# Editing a nanobody against a Ktedonobacter response regulator

The target, a response regulator transcription factor from Ktedonobacter (possibly a single domain of it): MTFRQNALDPLSAREQDVLHLLTRGASNQDIAEALTVTTDTIKHHVANILSKLEVTNRTQAVARARALGLLSQGE

The starting binder, a 119-residue nanobody: EVQLVESGGGLVQPGGSLRLSCAASGFTSDNAIMSWVRQAPGKGLEWVSYIDLLNGYTNYADSVKGRFTISRDNSKNTLYLQMNSLRAEDTASYYCARVDLTSSSSTVWGQGTLVTVSS

Backbone model:
Amino acid sequence: MTFRQNALDPLSAREQDVLHLLTRGASNQDIAEALTVTTDTIKHHVANILSKLEVTNRTQAVARARALGLLSQGE
Amino acid sequence: EVQLVESGGGLVQPGGSLRLSCAASGFTSDNAIMSWVRQAPGKGLEWVSYIDLLNGYTNYADSVKGRFTISRDNSKNTLYLQMNSLRAEDTASYYCARVDLTSSSSTVWGQGTLVTVSS
């Protein structure tokens, strides 16, 4: 478990979009509408995001993303 | 009540360009996401791009990245899609959608504008 490996399981482009919208307070339905997918698809993306950020819920995901600098216009 | 009307579609040759507009009427806020979505003949809906009206963040589907640009005017009442280097596979009806993220969370769709890319 080296320092380098745990920092580099990157979010996919779609997962980055989902995370962005989560931080805006969007519901899964809002995200699904904005990205033209089903809510089941969004739930799967959220689960993957939680896993990749090593957190267990949406509030933790937002906090972790802010700490890692993943949430800005510039990304 | 918010209403969206798309325009700017038409017939264009491969390699050509078009700019689509989506005019919003009624009261709107910056606490919203606006998207372009397209539907090719006989196919399902395909997301193209979105812009976050609050902070200007944008992203694009891989199939259009580098060729299409989403933008808005200074009043934030009109959304644009600049489409360059058009290909036959870009032929579709293009819709704009607005997802309001305020306390009432709602989505409004336009009626669409047809883009045909053909020799």

The site is largely helical. Target Asp17, His20 and Arg24 face the binder's CDR2 loop, and target Asp30 and Glu33 face CDR3. Target Leu21, Ala34 and Leu35 offer a nonpolar patch.

All structures and binding outcomes here are computed from modelled interfaces, not measured. Numbering is sequential along each chain, without an antibody scheme, and residues belong to the binder unless marked as the target's. Each candidate is made from, and compared with, the incumbent, the best design so far.

## p.Ser35His

The predicted outcome of p.Ser35His is a large loss of binding. Ser35 in CDR1 hydrogen-bonds to the backbone of target Ala34, whereas the histidine variant has no reliable placement on the target. A ring is probably too bulky for so close an approach to the backbone.

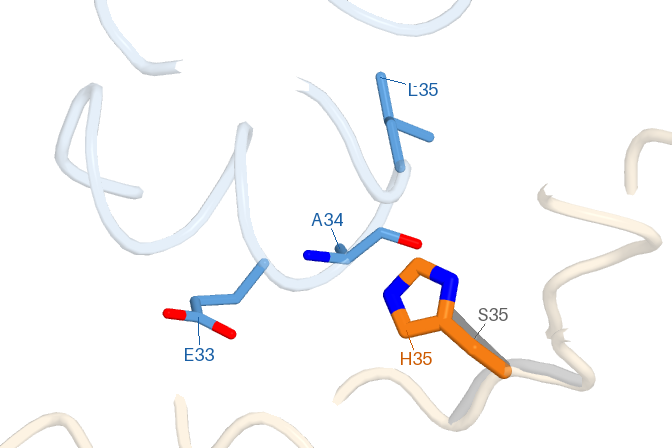
The p.Ser35His variant is laid onto the earlier pose, with the old side chain gray, the new one orange, and target Glu33, Ala34 and Leu35 blue. Here and below, any dashes link polar atoms that lie close in one sampled model; the discussion ignores those that don't recur across predictions.

## p.Asp52Trp/p.Asn55Arg

According to the prediction, p.Asp52Trp/p.Asn55Arg binds far worse than the incumbent. In CDR2, Asp52 hydrogen-bonds to target His20 and forms a salt bridge with target Arg24, while Asn55 rests against target Gln73. The variant's binding geometry is uncertain. Removing an acid and adding a base near an arginine is plausibly unfavorable, though the two effects are not separated.

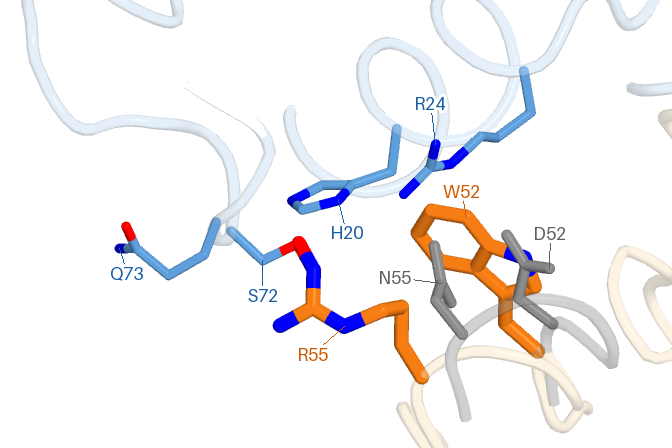
The p.Asp52Trp/p.Asn55Arg edits appear with target His20, Arg24, Ser72 and Gln73.

## p.Tyr57Ile

For p.Tyr57Ile, the predicted outcome is essentially unchanged affinity. Tyr57 in CDR2 lies against target His20 and Gln73; isoleucine keeps the first contact and trades the second for target Ser72 and Gly74. Tyr50 also reaches target His20, while Asn55 leaves target Gln73. These exchanges seem to balance, and the incumbent stays.

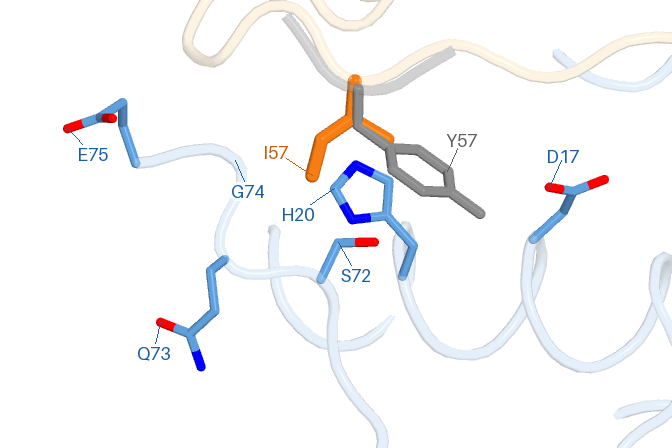
The p.Tyr57Ile edit appears with target Asp17, His20 and Ser72 through Glu75.

## p.Asp52Asn/p.Leu54Phe

The pair p.Asp52Asn/p.Leu54Phe leaves the nanobody a much weaker predicted binder. Both original residues touch target Arg24, and no dependable complex emerges after their replacement. Asparagine preserves the shape of aspartate but cannot form its salt bridge, which may explain part of the loss.

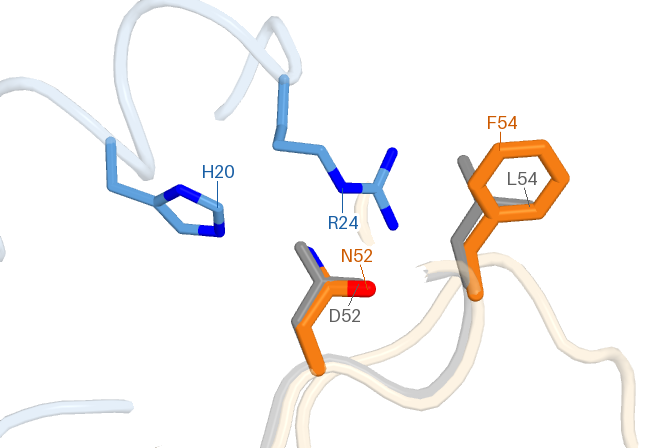
The p.Asp52Asn/p.Leu54Phe variant is laid onto the earlier pose beside target His20 and Arg24.

## p.Tyr57Phe/p.Asn59His

The edits p.Tyr57Phe/p.Asn59His are expected to make the binder less potent than the incumbent. His59 in CDR2 keeps the hydrogen bond that asparagine makes to target Asp17, and Phe57 still meets target His20. However, positions 57 and 55 both lose target Gln73. Either the reduced contact or a poorer fit of histidine could be responsible.

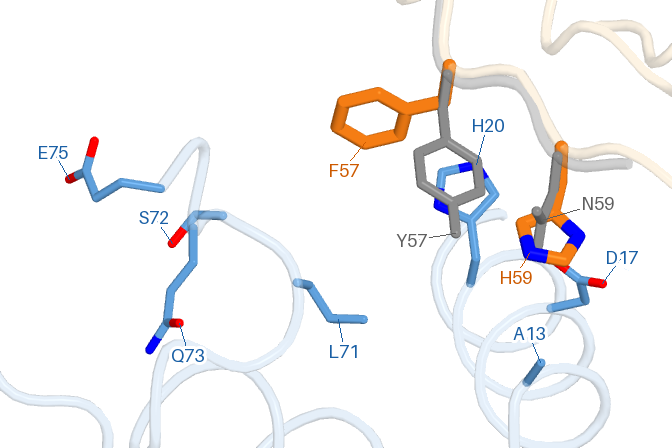
The p.Tyr57Phe/p.Asn59His edits appear with target residues including Asp17, His20 and Gln73.

## p.Asp52Glu/p.Thr107Tyr

The computed outcome of p.Asp52Glu/p.Thr107Tyr for target engagement is a large loss. In the incumbent, Asp52 links target His20 and Arg24, and Thr107 in CDR3 lies against target Glu33. Both replacements are larger and may crowd the interface, but the variant is too uncertainly positioned to tell.

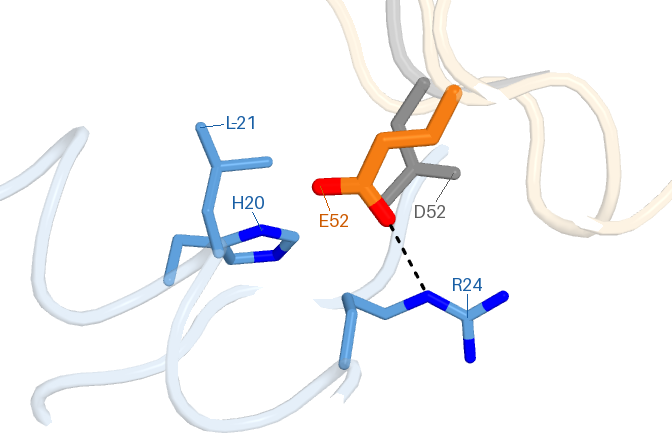
The p.Asp52Glu edit appears with target His20, Leu21 and Arg24.

## p.Asp52Tyr

As modelled, the p.Asp52Tyr variant binds far worse than the incumbent. This edit alone suffices to leave no credible bound arrangement. A bulky neutral ring presumably cannot replace a compact carboxylate against target His20 and Arg24.

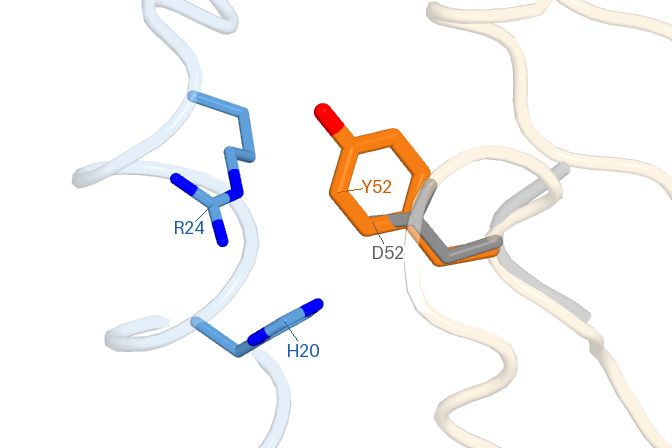
The p.Asp52Tyr edit appears with target His20 and Arg24.

## p.Ser105Gln

For p.Ser105Gln, the prediction is about the same affinity. Ser105 in CDR3 hydrogen-bonds to target Asp30, whereas glutamine finds no lasting partner, and Asn55 also loses target Gln73. Neither contact appears to contribute much. The starting design remains the incumbent.

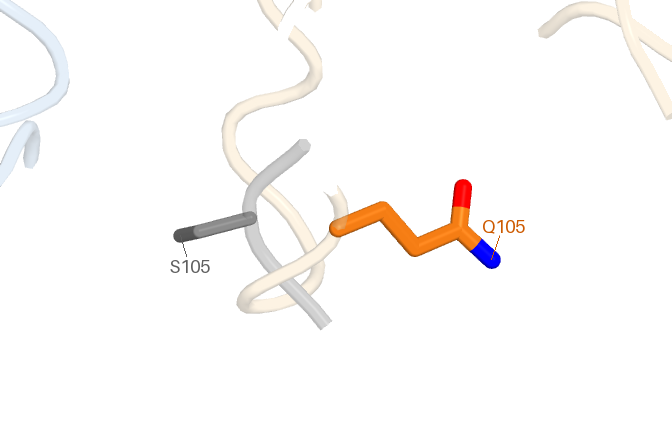
The p.Ser105Gln edit is shown with the old binder laid onto the new pose and no target residue close enough to draw.

## p.Leu54Tyr/p.Thr107Ala

The pair p.Leu54Tyr/p.Thr107Ala leaves the nanobody a stronger predicted binder. Tyr54 takes over leucine's contact with target Arg24, where an aromatic face may suit the flat, charged guanidinium group. Ala107 still touches target Glu33 and adds a hydrogen bond to it through the binder backbone, perhaps because a smaller side chain allows a closer approach. Asn55 loses target Gln73. Both edits are carried forward, their separate shares unknown.

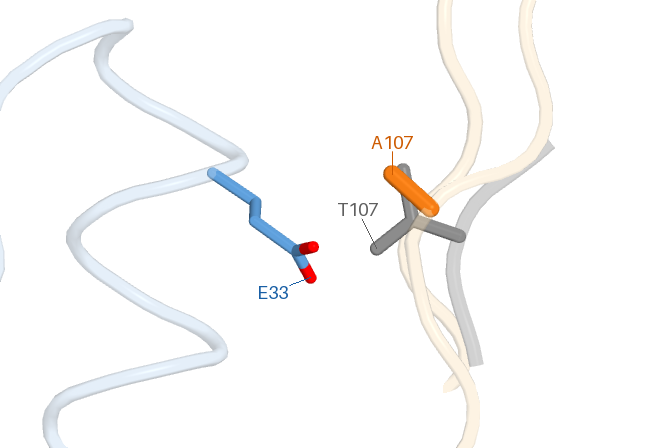
The p.Thr107Ala edit appears with target Glu33.

## p.Ile33Thr/p.Asn59Tyr

The edits p.Ile33Thr/p.Asn59Tyr are expected to render the binder far less potent. Ile33 in CDR1 covers target Leu21 and Ala34, and Asn59 hydrogen-bonds to target Asp17. The variant settles into no clear orientation. Threonine may cover the nonpolar patch poorly, tyrosine may be too large beside the acid, or both.

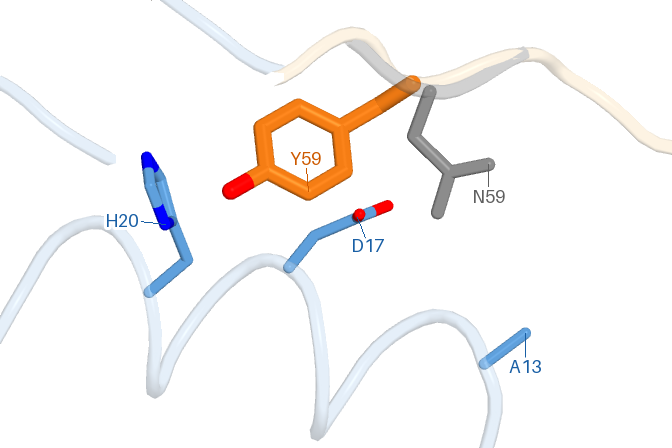
The p.Asn59Tyr edit is laid onto the earlier pose beside target Ala13, Asp17 and His20.

## p.Asp52Glu

The predicted outcome of p.Asp52Glu alone is a large loss of binding. Glutamate retains the charge, yet yields no trustworthy complex. Its extra methylene probably displaces the carboxylate from the spot where aspartate engages both target His20 and Arg24.

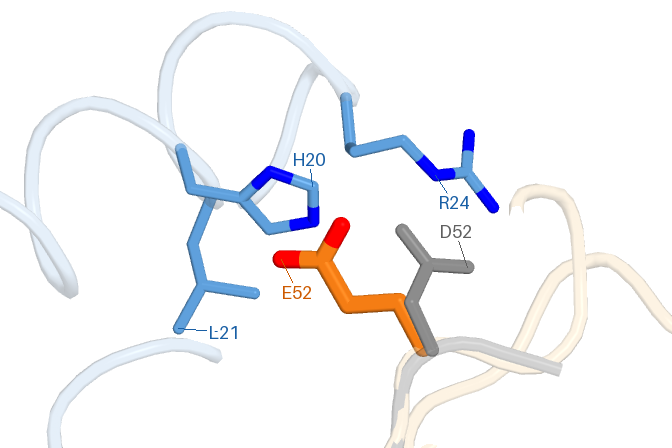
The p.Asp52Glu variant is laid onto the earlier pose beside target His20, Leu21 and Arg24.

## p.Tyr54Phe

According to the prediction, p.Tyr54Phe binds about as well as the incumbent. Either ring rests against target Arg24, so the hydroxyl seems dispensable. This also suggests that Phe54 is not in itself the problem in p.Asp52Asn/p.Leu54Phe. Tyr54 is retained.

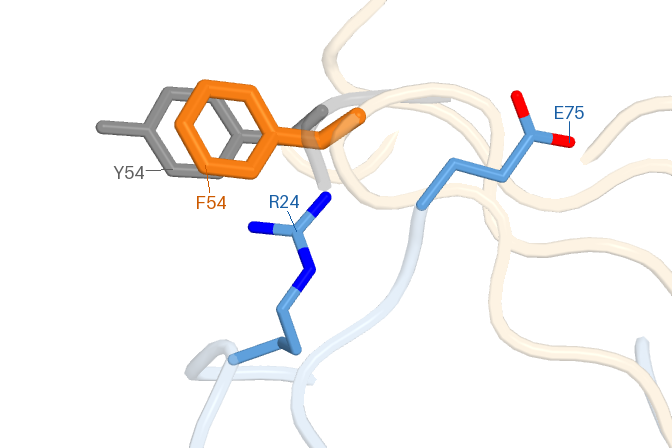
The p.Tyr54Phe edit appears with target Arg24 and Glu75.

## p.Asp52Trp

For p.Asp52Trp, the computed outcome is a large drop in affinity. Even without the earlier accompanying Arg55, the binder cannot be placed reliably. The indole offers no charge to target Arg24 and is probably too big beside target His20.

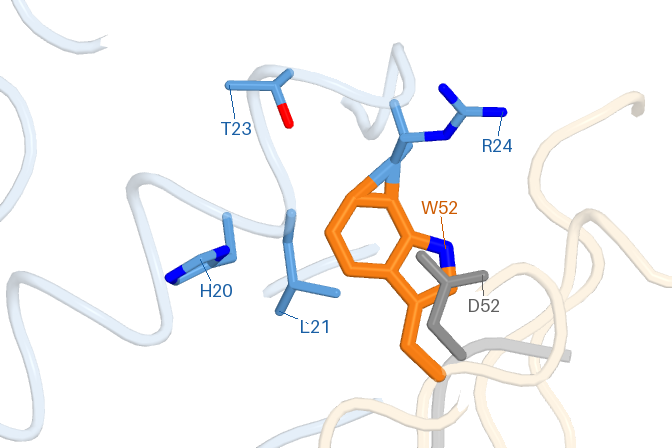
The p.Asp52Trp edit appears with target His20, Leu21, Thr23 and Arg24.

## p.Tyr50Phe

The edit p.Tyr50Phe leaves the nanobody a stronger binder in the prediction. This CDR2 ring keeps its contacts with target Asp17 and Leu35 but gives up its hydrogen bond to the aspartate, which Tyr57 now supplies. Burying a hydroxyl costs hydration, so a plain ring may suit the edge of the nonpolar patch when a neighbor can satisfy the acid. This candidate becomes the incumbent.

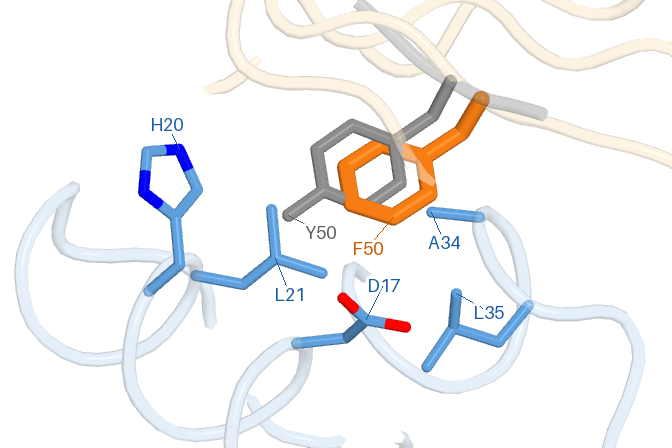
The p.Tyr50Phe edit appears with target Asp17, His20, Leu21, Ala34 and Leu35.

## p.Phe50Tyr/p.Ala107Thr

The reversions p.Phe50Tyr/p.Ala107Thr are predicted to make the binder far less potent than the incumbent. Tyr50 reclaims the hydrogen bond to target Asp17 from Tyr57. Thr107 hydrogen-bonds to target Glu33 in place of alanine's backbone bond, and Ser105 regains its bond to target Asp30. Added hydrogen bonds thus need not help. The size of the loss hints that Ala107 matters alongside Phe50, although it is never tested alone.

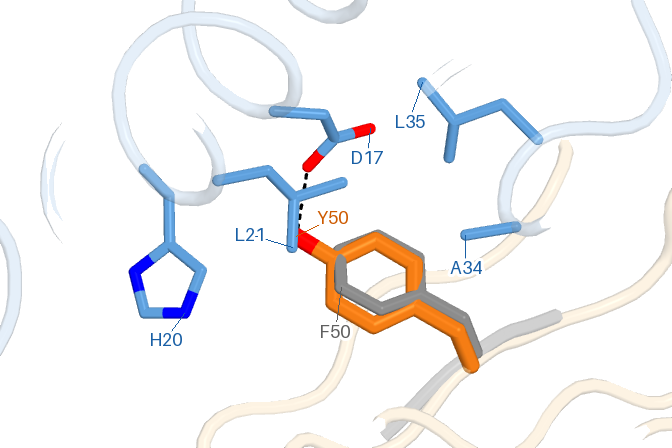
The p.Phe50Tyr edit appears with target Asp17, His20, Leu21, Ala34 and Leu35.

## p.Asn55Asp/p.Thr58Ser

The modelled outcome of p.Asn55Asp/p.Thr58Ser is improved binding. Asn55 only grazes target His20, Arg24 and Gln73, and Asp55 is similarly marginal beside target His20, Gly74 and Glu75. Position 58, also in CDR2, has no consistent contact in either form. The contacts do not explain the gain, though longer-range attraction to target Arg24 is conceivable. Both edits are carried forward.

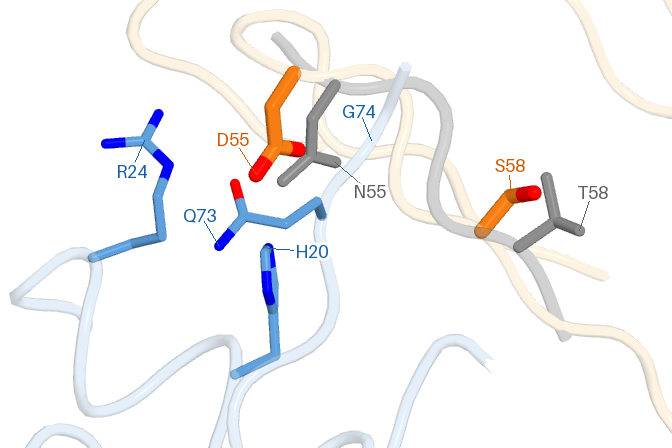
The p.Asn55Asp/p.Thr58Ser edits appear with target His20, Arg24, Gln73 and Gly74.

## p.Asp52Asn

As computed, the p.Asp52Asn variant binds worse than the incumbent. Asn52 keeps the hydrogen bond to target His20, and Asp55 gains one to the same residue. Target Arg24, however, loses its salt bridge and packing with position 52, its hydrogen bond with Asn31 and its contact with Leu101. The charge of Asp52 appears to hold that arginine where other loops can reach it.

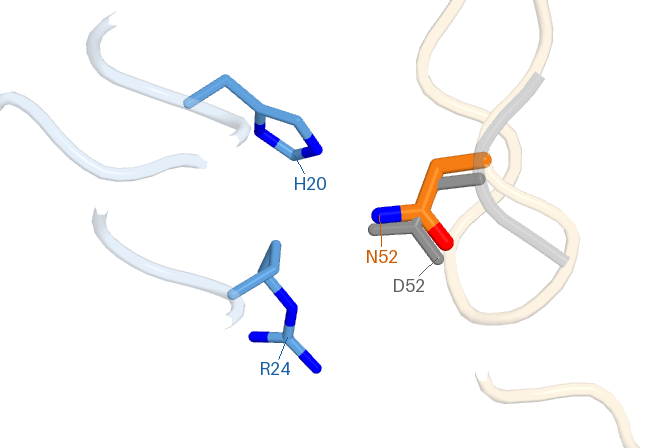
The p.Asp52Asn edit appears with target His20 and Arg24.

## p.Asp55Ile/p.Leu101Trp

For p.Asp55Ile/p.Leu101Trp, the predicted outcome is a large loss of affinity. Unlike the marginal aspartate, Ile55 presses against target His20 and Arg24. Trp101 in CDR3 keeps leucine's contacts with target Arg24, Ala26 and Asp30 and adds a hydrogen bond to that arginine's backbone. These richer contacts do not account for the loss; the missing charge or the added bulk might.

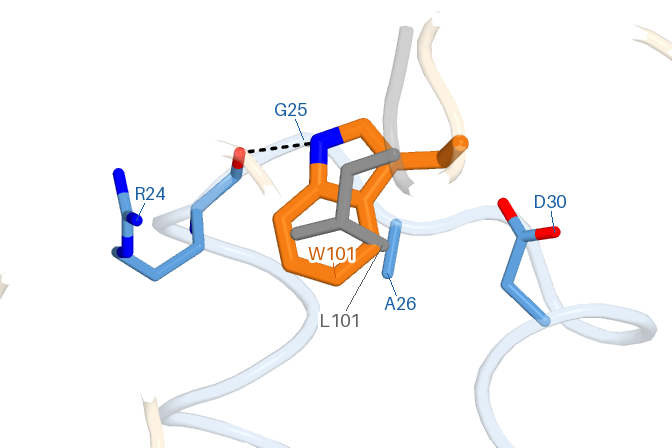
The p.Leu101Trp edit appears with target Arg24, Gly25, Ala26 and Asp30.

## The resulting design

The best design carries p.Tyr50Phe/p.Leu54Tyr/p.Asn55Asp/p.Thr58Ser/p.Thr107Ala. It is predicted to bind far better than the starting nanobody, and its interface is modelled with confidence.

Its sequence: EVQLVESGGGLVQPGGSLRLSCAASGFTSDNAIMSWVRQAPGKGLEWVSFIDLYDGYSNYADSVKGRFTISRDNSKNTLYLQMNSLRAEDTASYYCARVDLTSSSSAVWGQGTLVTVSS

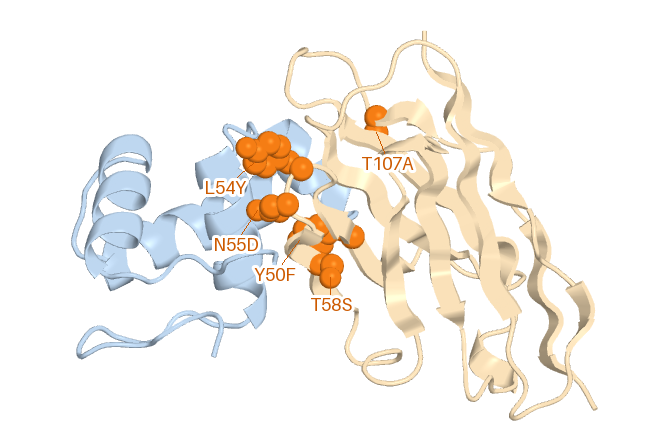
The whole final complex shows the target in pale blue and the binder in pale orange, with side chains that differ from the start as orange spheres.

## What this target wants

Above all, the predictions favor aspartate at position 52, facing target His20 and Arg24. Both length and charge seem to count, since glutamate, asparagine, tyrosine and tryptophan each fare worse as single edits.

They also favor phenylalanine at 50 against target Leu21 and Leu35, with Tyr57 and Asn59 donating hydrogen bonds to target Asp17. An aromatic ring at 54 against target Arg24 and alanine at 107 beside target Glu33 are favored as a pair, as are Asp55 and Ser58. Position 35 appears to need a small side chain near the backbone of target Ala34. Asn31 and the hydrophobic Ile33, Trp47, Val99 and Leu101 complete the interface, though none is varied alone.

Isoleucine at 57 and glutamine at 105 are tolerated in the starting design. The predictions argue against bulk at 35 or 52, against removing the acid that pairs with target Arg24, and against judging an edit by the contacts it adds.